# Substitutions in a minibinder against a bacterial DUF2203 family protein

The target was a bacterial DUF2203 family protein, possibly a single domain of it.

Target sequence: MSFRFDRHYTVAQAQALLPRVQQTLARLRELRKAINRFNSQVTRQFPLGFDLGGPALHRHIRRQLEWEDILRNLDDQCIIVRDLDRGLVDFPSLREGREVFLCWEEGEPQIAYWHDLDAGYAGRQPL

Starting binder: DEDNANAAIRFMTFAAKRAERARRRGESPEEAFERAFRMLENGEDSEELGLTPSQREFIRRNRDSILRELEEIAAEQ

Here is the predicted structure of the unmutated complex.
Amino acid sequence: MSFRFDRHYTVAQAQALLPRVQQTLARLRELRKAINRFNSQVTRQFPLGFDLGGPALHRHIRRQLEWEDILRNLDDQCIIVRDLDRGLVDFPSLREGREVFLCWEEGEPQIAYWHDLDAGYAGRQPL
Amino acid sequence: DEDNANAAIRFMTFAAKRAERARRRGESPEEAFERAFRMLENGEDSEELGLTPSQREFIRRNRDSILRELEEIAAEQ
Repeated sequence: MSFRFDRHYTVAQAQALLPRVQQTLARLRELRKAINRFNSQVTRQFPLGFDLGGPALHRHIRRQLEWEDILRNLDDQCIIVRDLDRGLVDFPSLREGREVFLCWEEGEPQIAYWHDLDAGYAGRQPL
Repeated sequence: DEDNANAAIRFMTFAAKRAERARRRGESPEEAFERAFRMLENGEDSEELGLTPSQREFIRRNRDSILRELEEIAAEQ
């Protein structure tokens, strides 16, 4: 039987990651806000012509690089952000030899739920 | 115009991402920028960027300016 994910977390392992996951979620929200603000203001910066360069453009591109880097690192760790606004996160795990997700929503003090790979948040059950 | 400005920014982001990947492999960012422009010329960016012929021409016409900014971004780390 082949697994869908290359990495599986115990409850303790996922629990230990939550402080860093919380920091990562906060940073992703900051980046999204800044990127969206820049994109909405491009018209004002370039009303009739185009002038490439300057600190604002450099910061914008760097923010996009950081966003991609964060997503790549999450993917490499098999940490799945289901909903950035809610802070809904899944960690692949094994339960009686079967692949499941440990499910955590930001605000919950610890990892306390799991669900089958295809069940989602609505199907989550207490550990 | 606005459309060309947005296209150029998308291309610059595309090239910068490729240069960052290259740097992590120990490769020159300048070679990655060169490859990005070659991909633009060959239409190999089309799945990722979806640029129109007008947008491609705008970017091509402004190659030196764009490359200068990309080099500054890479140097600032």

All structures and binding outcomes here came from computation, not from experiment.

## Variant 1

Asp1→Ile + Ala8→Tyr + Ile73→Ala gave a far poorer predicted binder than the starting design, which remained the reference. Binder Ala8 in helix 1 had rested against target Phe50, and Ile73 in helix 4 against target His58 and Ile61, while Asp1 had no lasting contact. The variant could not be placed reliably on the target, so crowding at position 8 and lost packing at 73 were only possible explanations.

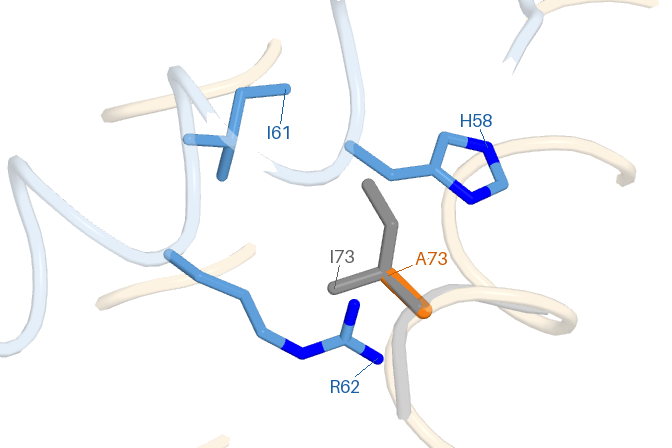
Ile73→Ala laid onto the earlier pose by target His58, Ile61 and Arg62, with the old side chain gray, the new one orange and target residues blue. Dashes in these pictures mark polar contacts in a single prediction; the text goes by what most predictions agree on, which may be fewer bonds.

## Variant 2

Phe58→Asn + Glu76→Asp left predicted binding about the same and was not kept. In helix 4, binder position 58 gave up its contact with target Phe50. Asp76 retained the salt bridge to target Arg62 but lost the hydrogen bond to His58. Neither lost contact appeared essential in this background.

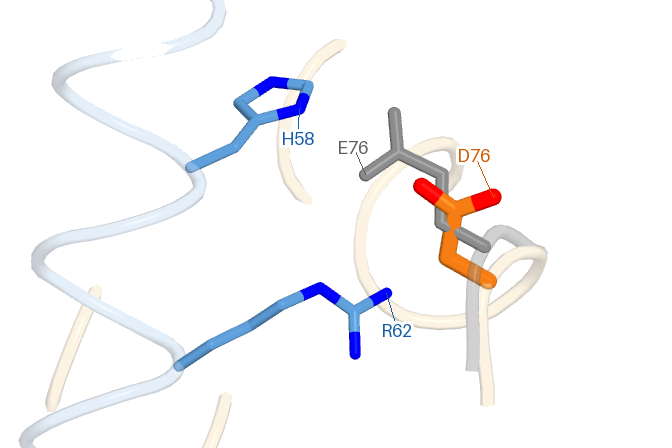
Glu76→Asp beside target His58 and Arg62.

## Variant 3

With Ile9→Val + Thr13→Val, the modelled interaction got stronger, and this variant became the reference. In helix 1, the smaller Val9 stayed on target Leu57 but let go of Phe38. Val13 still lay against target Gln64, without threonine's hydrogen bond. Exchanging a hydroxyl for a methyl may have suited the partly nonpolar surroundings, although no new contact explained the gain and neither substitution was tested alone.

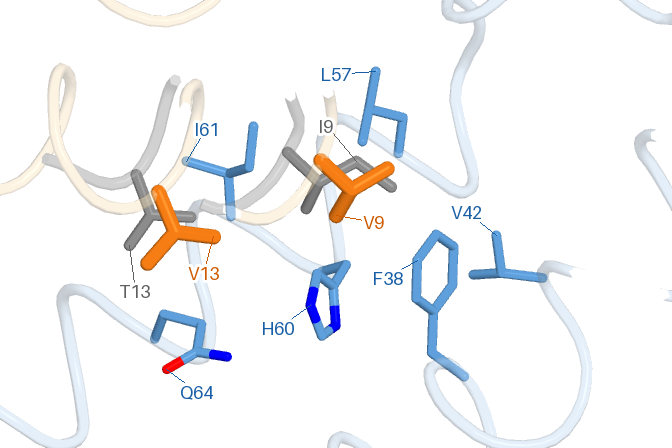
Ile9→Val + Thr13→Val facing target Phe38, Leu57, Ile61 and Gln64.

## Variant 4

Lys17→Arg + Ile73→Tyr was predicted to improve binding, and both substitutions were carried forward. Binder Lys17 in helix 1 had formed a salt bridge with target Glu68. Arginine, whose broad guanidinium group can serve several partners, paired with target Glu68 and Asp69, lay against Leu65 and hydrogen-bonded to its backbone, though it also approached the positive Arg72. Binder Tyr73 kept the packing on target His58 and Ile61 and extended it to Arg62. Either substitution could have supplied the gain.

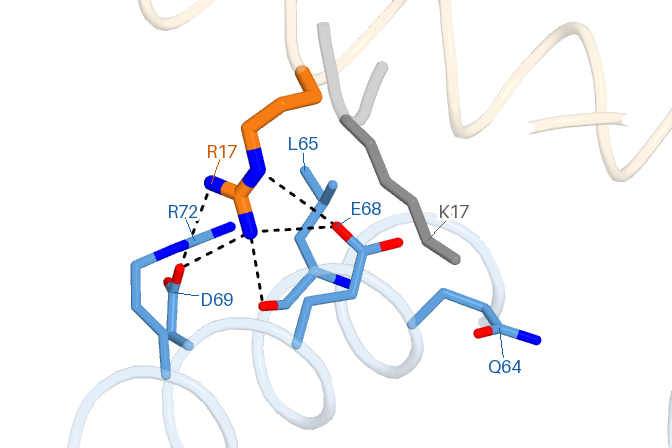
Lys17→Arg among target Leu65, Glu68, Asp69 and Arg72.

## Variant 5

Ala5→Pro + Asn6→Leu + Glu69→Asp ranked better and became the new reference. Binder Ala5 and Asn6, early in helix 1, had only grazed the target. Pro5 now sat against target Val42 and Phe46, and Leu6 against target Asn39 and Val42. In helix 4, the shorter binder Asp69 stayed on target Leu57 without the close approach to the negative Asp51. More buried nonpolar surface and less repulsion were both plausible contributors.

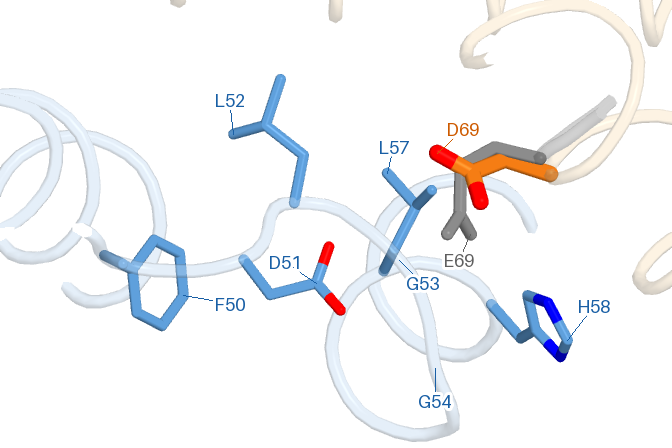
Binder Glu69→Asp near target Asp51, Leu52 and Leu57.

## Variant 6

Ala16→Arg + Asp69→Ser made the modelled interaction much weaker and was discarded. Binder Arg16 pressed on target Ile61, which alanine had scarcely reached. Ser69 traded packing on target Leu57 for a hydrogen bond to the Leu52 backbone. A large charged residue beside a hydrophobic patch may have been costly, as may the lost packing.

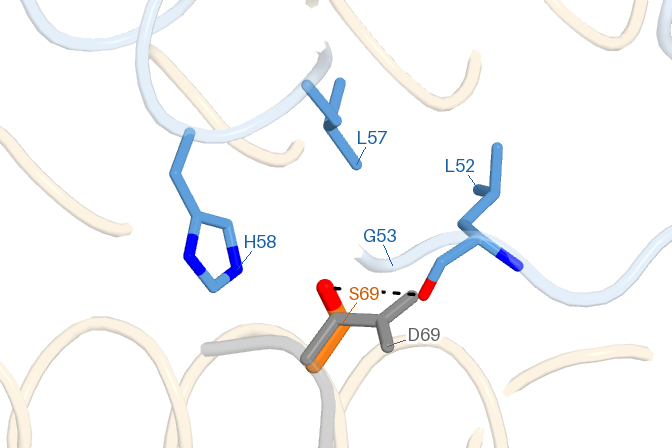
Binder Asp69→Ser beside target Leu52, Gly53 and Leu57.

## Variant 7

Pro5→Phe + Glu76→Asp was expected to reduce affinity, so the reference stood. Binder Phe5 kept proline's partners, target Val42 and Phe46, and added Phe50 and Leu52, but binder Phe58 lost its hold on target Phe46. Asp76 contacted target His58 as glutamate had. Since Asp76 had been tolerated in variant 2, the ring at position 5 was the likelier cause, though the backgrounds differed.

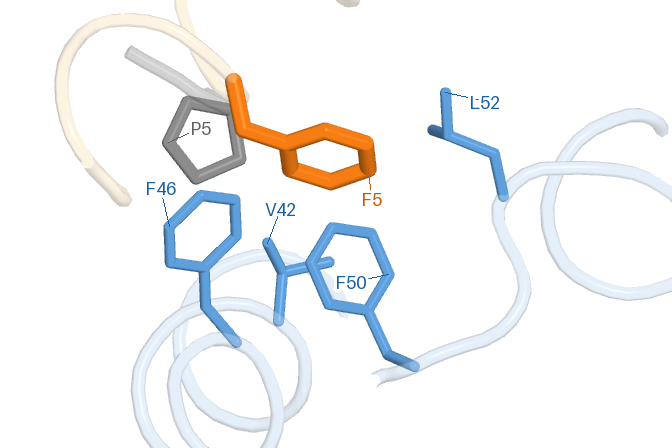
Pro5→Phe with target Val42, Phe46, Phe50 and Leu52.

## Variant 8

Val9→Ile + Arg17→Lys, which restored two starting residues, ranked worse and was dropped. Binder Ile9 touched target Val42 as well as Phe38. Lys17 kept its contacts with target Leu65 and Glu68, but lacked arginine's backbone hydrogen bond and its salt bridge to target Asp69. This suggested that positive charge alone could not replace arginine, although isoleucine may have contributed.

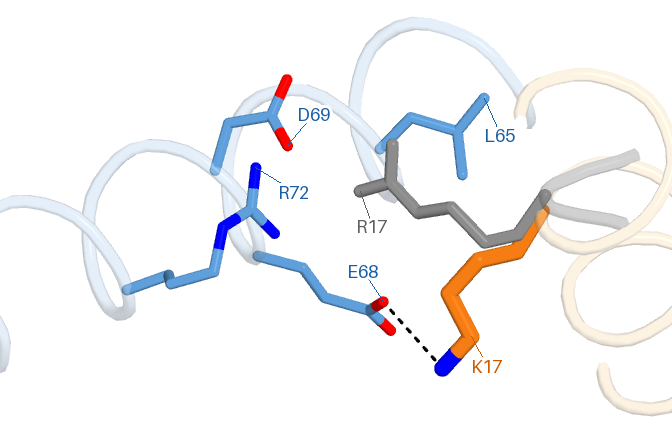
Arg17→Lys opposite target Leu65, Glu68 and Asp69.

## Variant 9

Val13→Ser + Glu72→Ser was predicted to impair binding severely and was not adopted. Binder Val13 had nestled against target Ile61 and Gln64, whereas serine offered only a hydrogen bond to Gln64. One turn along, binder Arg17 lost its bonds to target Asp69 and the Leu65 backbone. Position 72 hardly met target His58 before or after, which pointed to lost nonpolar packing at 13 as the larger problem.

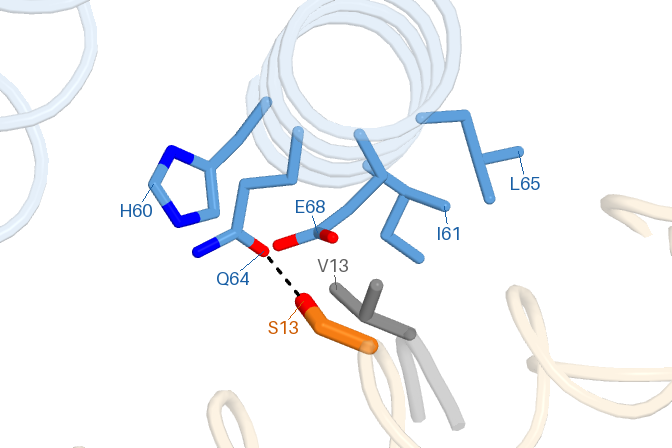
Val13→Ser next to target Ile61, Gln64 and Leu65.

## Variant 10

Val9→Trp + Phe58→Trp ranked far worse, leaving the reference unchanged. Where binder Val9 had touched target Phe38, tryptophan also spread across Val42, Phe46, Phe50 and Leu57. Binder position 58 moved from target Phe46 to Leu48. The pose shifted, and binder Leu6, Met12 and Val13 came away from target Asn39, Leu57 and Gln64, respectively. The large rings seemed to win their contacts at the expense of the fit along helix 1.

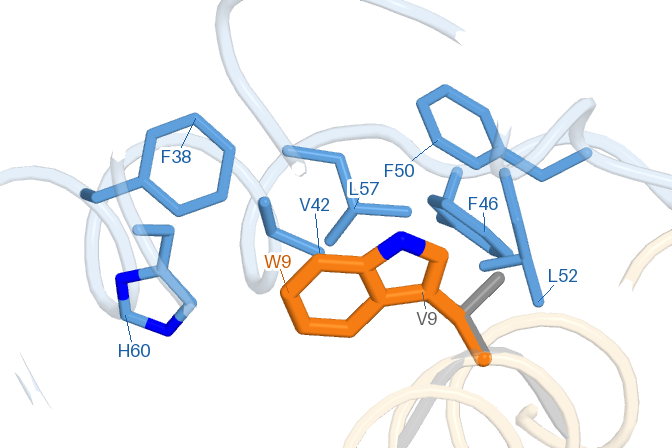
Val9→Trp near target Phe38, Val42, Phe46, Phe50 and Leu57, with the old binder laid onto the new pose.

## Variant 11

Leu6→Phe + Tyr73→Phe produced a poorer predicted binder and was set aside. Binder Phe6 added target Thr43 to leucine's contacts, while binder Val9 lost touch with target Phe38. Phe73 met target His58, Ile61 and Arg62 just as tyrosine had. The ring at 6 may have disturbed nearby packing, but a role for the missing tyrosine hydroxyl could not be excluded.

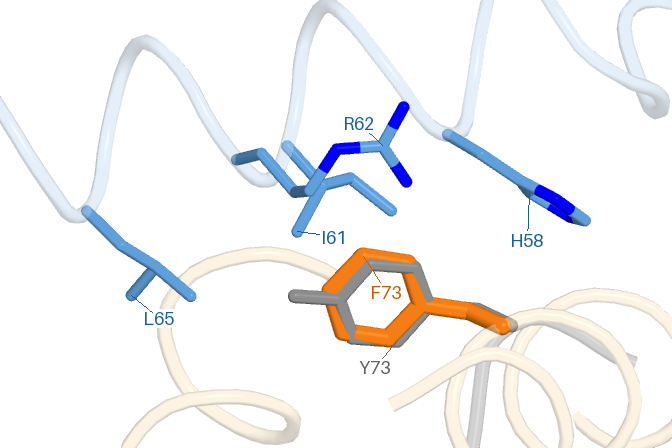
Tyr73→Phe against target His58, Ile61 and Arg62.

## Variant 12

Under Met12→Lys + Arg38→Glu + Glu76→Gln, the modelled interaction weakened sharply, and none was kept. Binder Lys12 stayed on target Leu57 and added a hydrogen bond to the Leu52 backbone, but it put a charge where methionine had been nonpolar. Gln76 kept only the hydrogen bond to target His58, and binder position 38 in helix 2 had no stable contact either way. Binder Arg17 also lost its links to target Asp69 and the Leu65 backbone. That loss and the cost of desolvating lysine were possible causes.

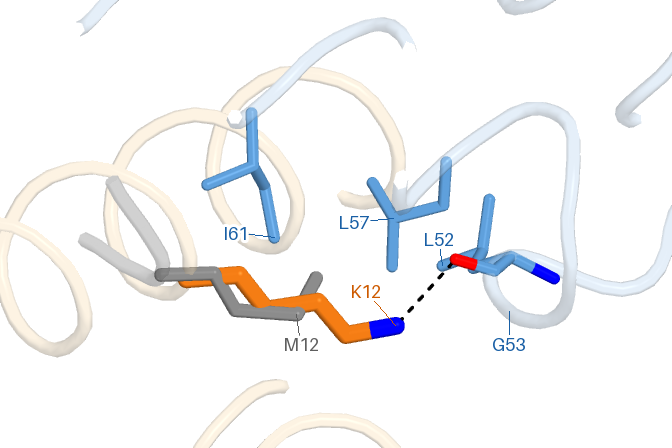
Met12→Lys by target Leu52, Leu57 and Ile61.

## Variant 13

Leu6→Phe + Glu72→His + Glu76→Thr was predicted to impair binding, and the reference was retained. Binder Phe6 held target Asn39 but lost Val42, and binder Phe58 left target Phe46. In helix 4, His72 settled onto target His58, while the short Thr76 lost glutamate's hydrogen bond to that residue. The new histidine contact apparently did not offset these losses.

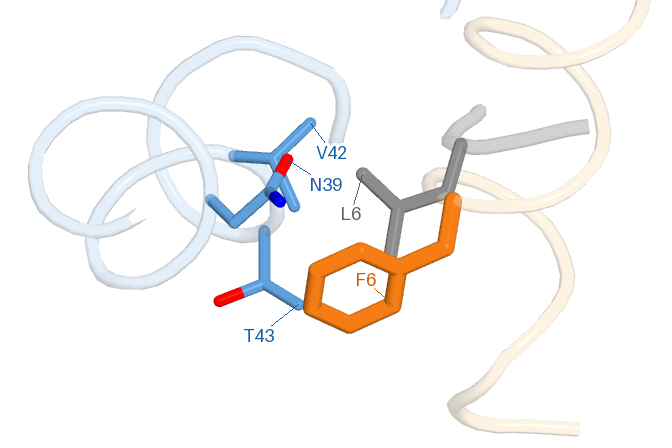
Leu6→Phe with target Asn39, Val42 and Thr43.

## Variant 14

Val13→Ala + Glu76→Gln ranked worse and was not carried forward. Binder Ala13 still touched target Gln64 but no longer reached Ile61. Gln76 preserved both the hydrogen bond and the packing with target His58. As in variant 9, the result fitted a need for valine's methyl groups, although removing the charge at 76 may also have mattered.

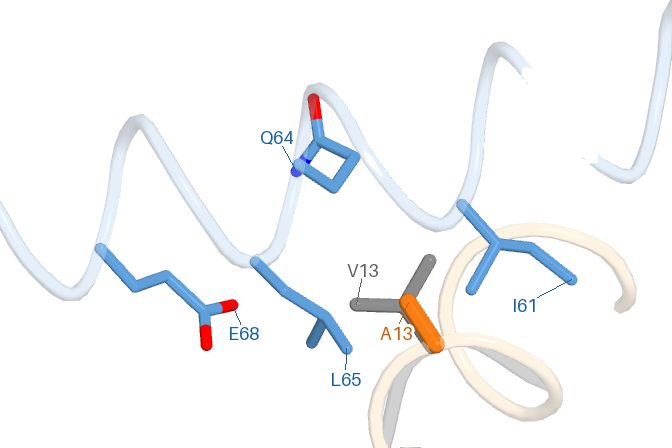
Val13→Ala facing target Ile61 and Gln64.

## Variant 15

Pro5→Ile + Arg17→Phe was expected to reduce affinity greatly and was rejected. Binder Ile5 covered target Val42 and Phe46 as proline had, though binder Phe58 lost its contact with the latter. Phe17 leaned on target Leu65 but could form neither the backbone hydrogen bond nor the salt bridges to target Glu68 and Asp69. Losing that polar network was the most likely explanation.

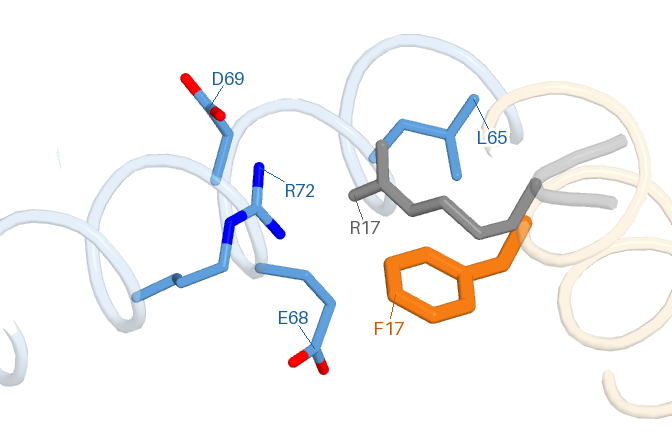
Arg17→Phe beside target Leu65, Glu68 and Asp69.

## Variant 16

The modelled interaction got weaker with Leu6→His + Glu72→Thr, and neither was retained. Binder His6 kept the packing on target Asn39 and Val42 and added hydrogen bonds to Thr43 and the Asn39 backbone. Thr72 came to rest on target His58. These gains did not explain the result. Histidine's bonds may not have repaid its desolvation, and binder Asp69 now lay near the like-charged target Asp51.

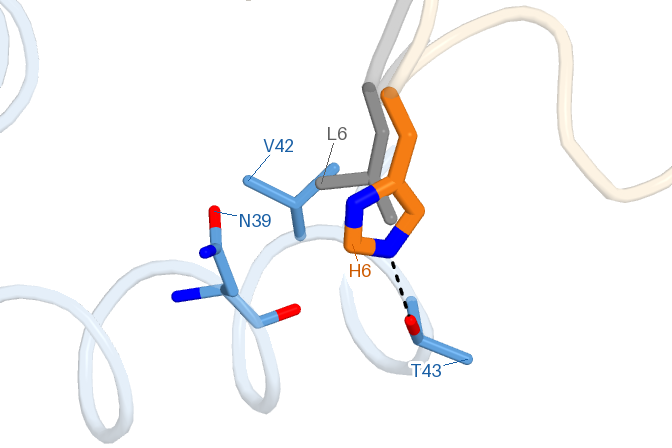
Leu6→His near target Asn39, Val42 and Thr43.

## Variant 17

Ala16→Thr + Arg17→Glu + Glu72→Ala gave a much poorer predicted binder and was discarded. Binder Glu17 still touched target Leu65, but arginine's hydrogen bond and salt bridges were gone, and an acid now occupied the site by target Glu68 and Asp69. Thr16 gained contact with target Ile61, and position 72 remained marginal. The charge reversal probably dominated, though it was not isolated.

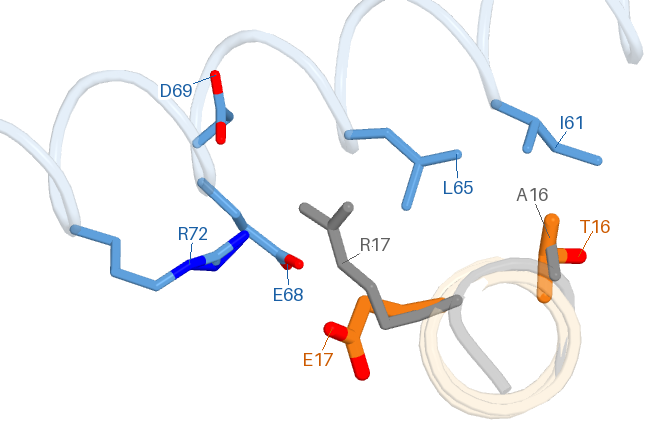
Ala16→Thr + Arg17→Glu opposite target Ile61, Leu65, Glu68 and Asp69.

## Variant 18

Arg17→Tyr + Tyr73→Trp ranked far worse than the reference, which stayed in place. Binder Tyr17, like phenylalanine before it, kept only the packing on target Leu65. Trp73 remained on target His58 and Ile61 but exchanged Arg62 for Leu65. The large drop matched the other variants without a positive residue at 17, so tryptophan's own effect remained uncertain.

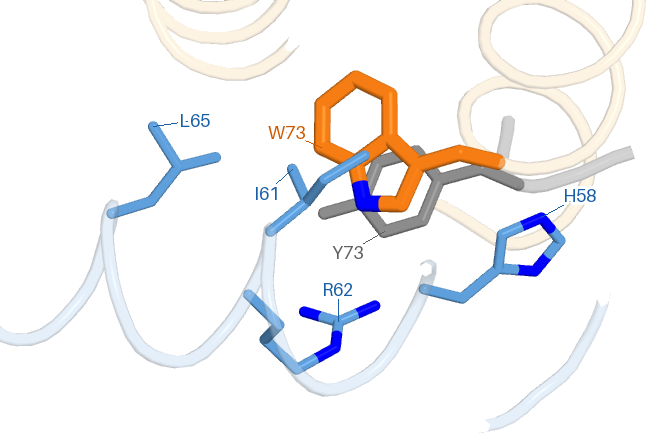
Tyr73→Trp among target His58, Ile61, Arg62 and Leu65.

## Variant 19

Leu6→Phe + Glu76→Pro + Gln77→His was predicted to impair binding and was not kept. Binder Phe6 reached target Thr43 in addition to Asn39 and Val42. Pro76 lost the hydrogen bond and packing with target His58, and the terminal His77 lacked even glutamine's faint contact with target Arg62. Proline may have frayed the end of helix 4, but Phe6 had also appeared in other lower-ranked variants.

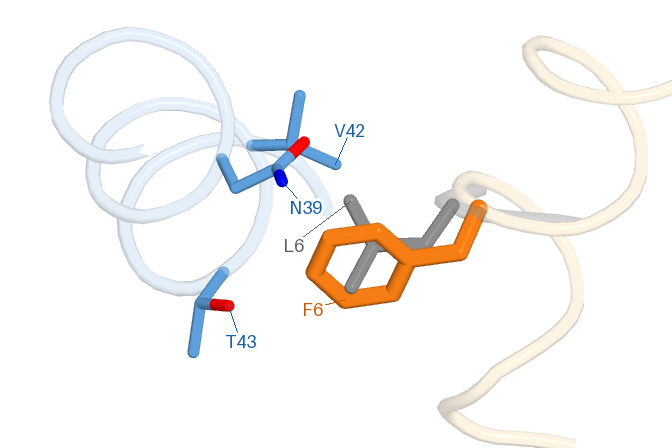
Leu6→Phe alongside target Asn39, Val42 and Thr43.

## The final design and what the predictions favored

Variant 5 was the best design overall and ranked far better than the start. It carried Ala5→Pro + Asn6→Leu + Ile9→Val + Thr13→Val + Lys17→Arg + Glu69→Asp + Ile73→Tyr.

Final binder: DEDNPLAAVRFMVFAARRAERARRRGESPEEAFERAFRMLENGEDSEELGLTPSQREFIRRNRDSILRDLEEYAAEQ

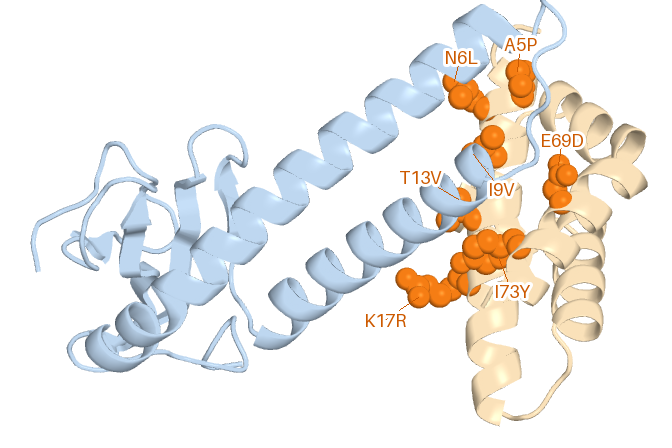
The final complex, with the target pale blue, the binder pale orange and the side chains that differ from the start as orange spheres.

Because substitutions always came in groups, the preferences at single positions were inferences. Along helix 1, the predictions favored nonpolar side chains of modest size: Pro5 and Leu6 around target Val42, Val9 on target Phe38, Met12 on target Leu57, and Val13 on target Ile61 and Gln64. The most consistent preference was for arginine at binder position 17, where it joined target Glu68, Asp69 and the Leu65 backbone.

In helix 4, the favored arrangement placed Tyr73 across target His58, Ile61 and Arg62, a short acid at binder position 69 beside target Leu57, and Glu76 within hydrogen-bonding reach of target His58. Binder Phe58 lay on target Phe46, although an earlier background had tolerated its replacement.

The predictions disfavored variants with aromatic rings at binder positions 5, 6 or 9, lysine at 12, a smaller or polar residue at 13, a larger polar or charged residue at 16, or any tested replacement of Arg17. Extra contacts often came with a lower rank, so the models appeared to reward side chains that fitted their own site while leaving their neighbors' contacts intact.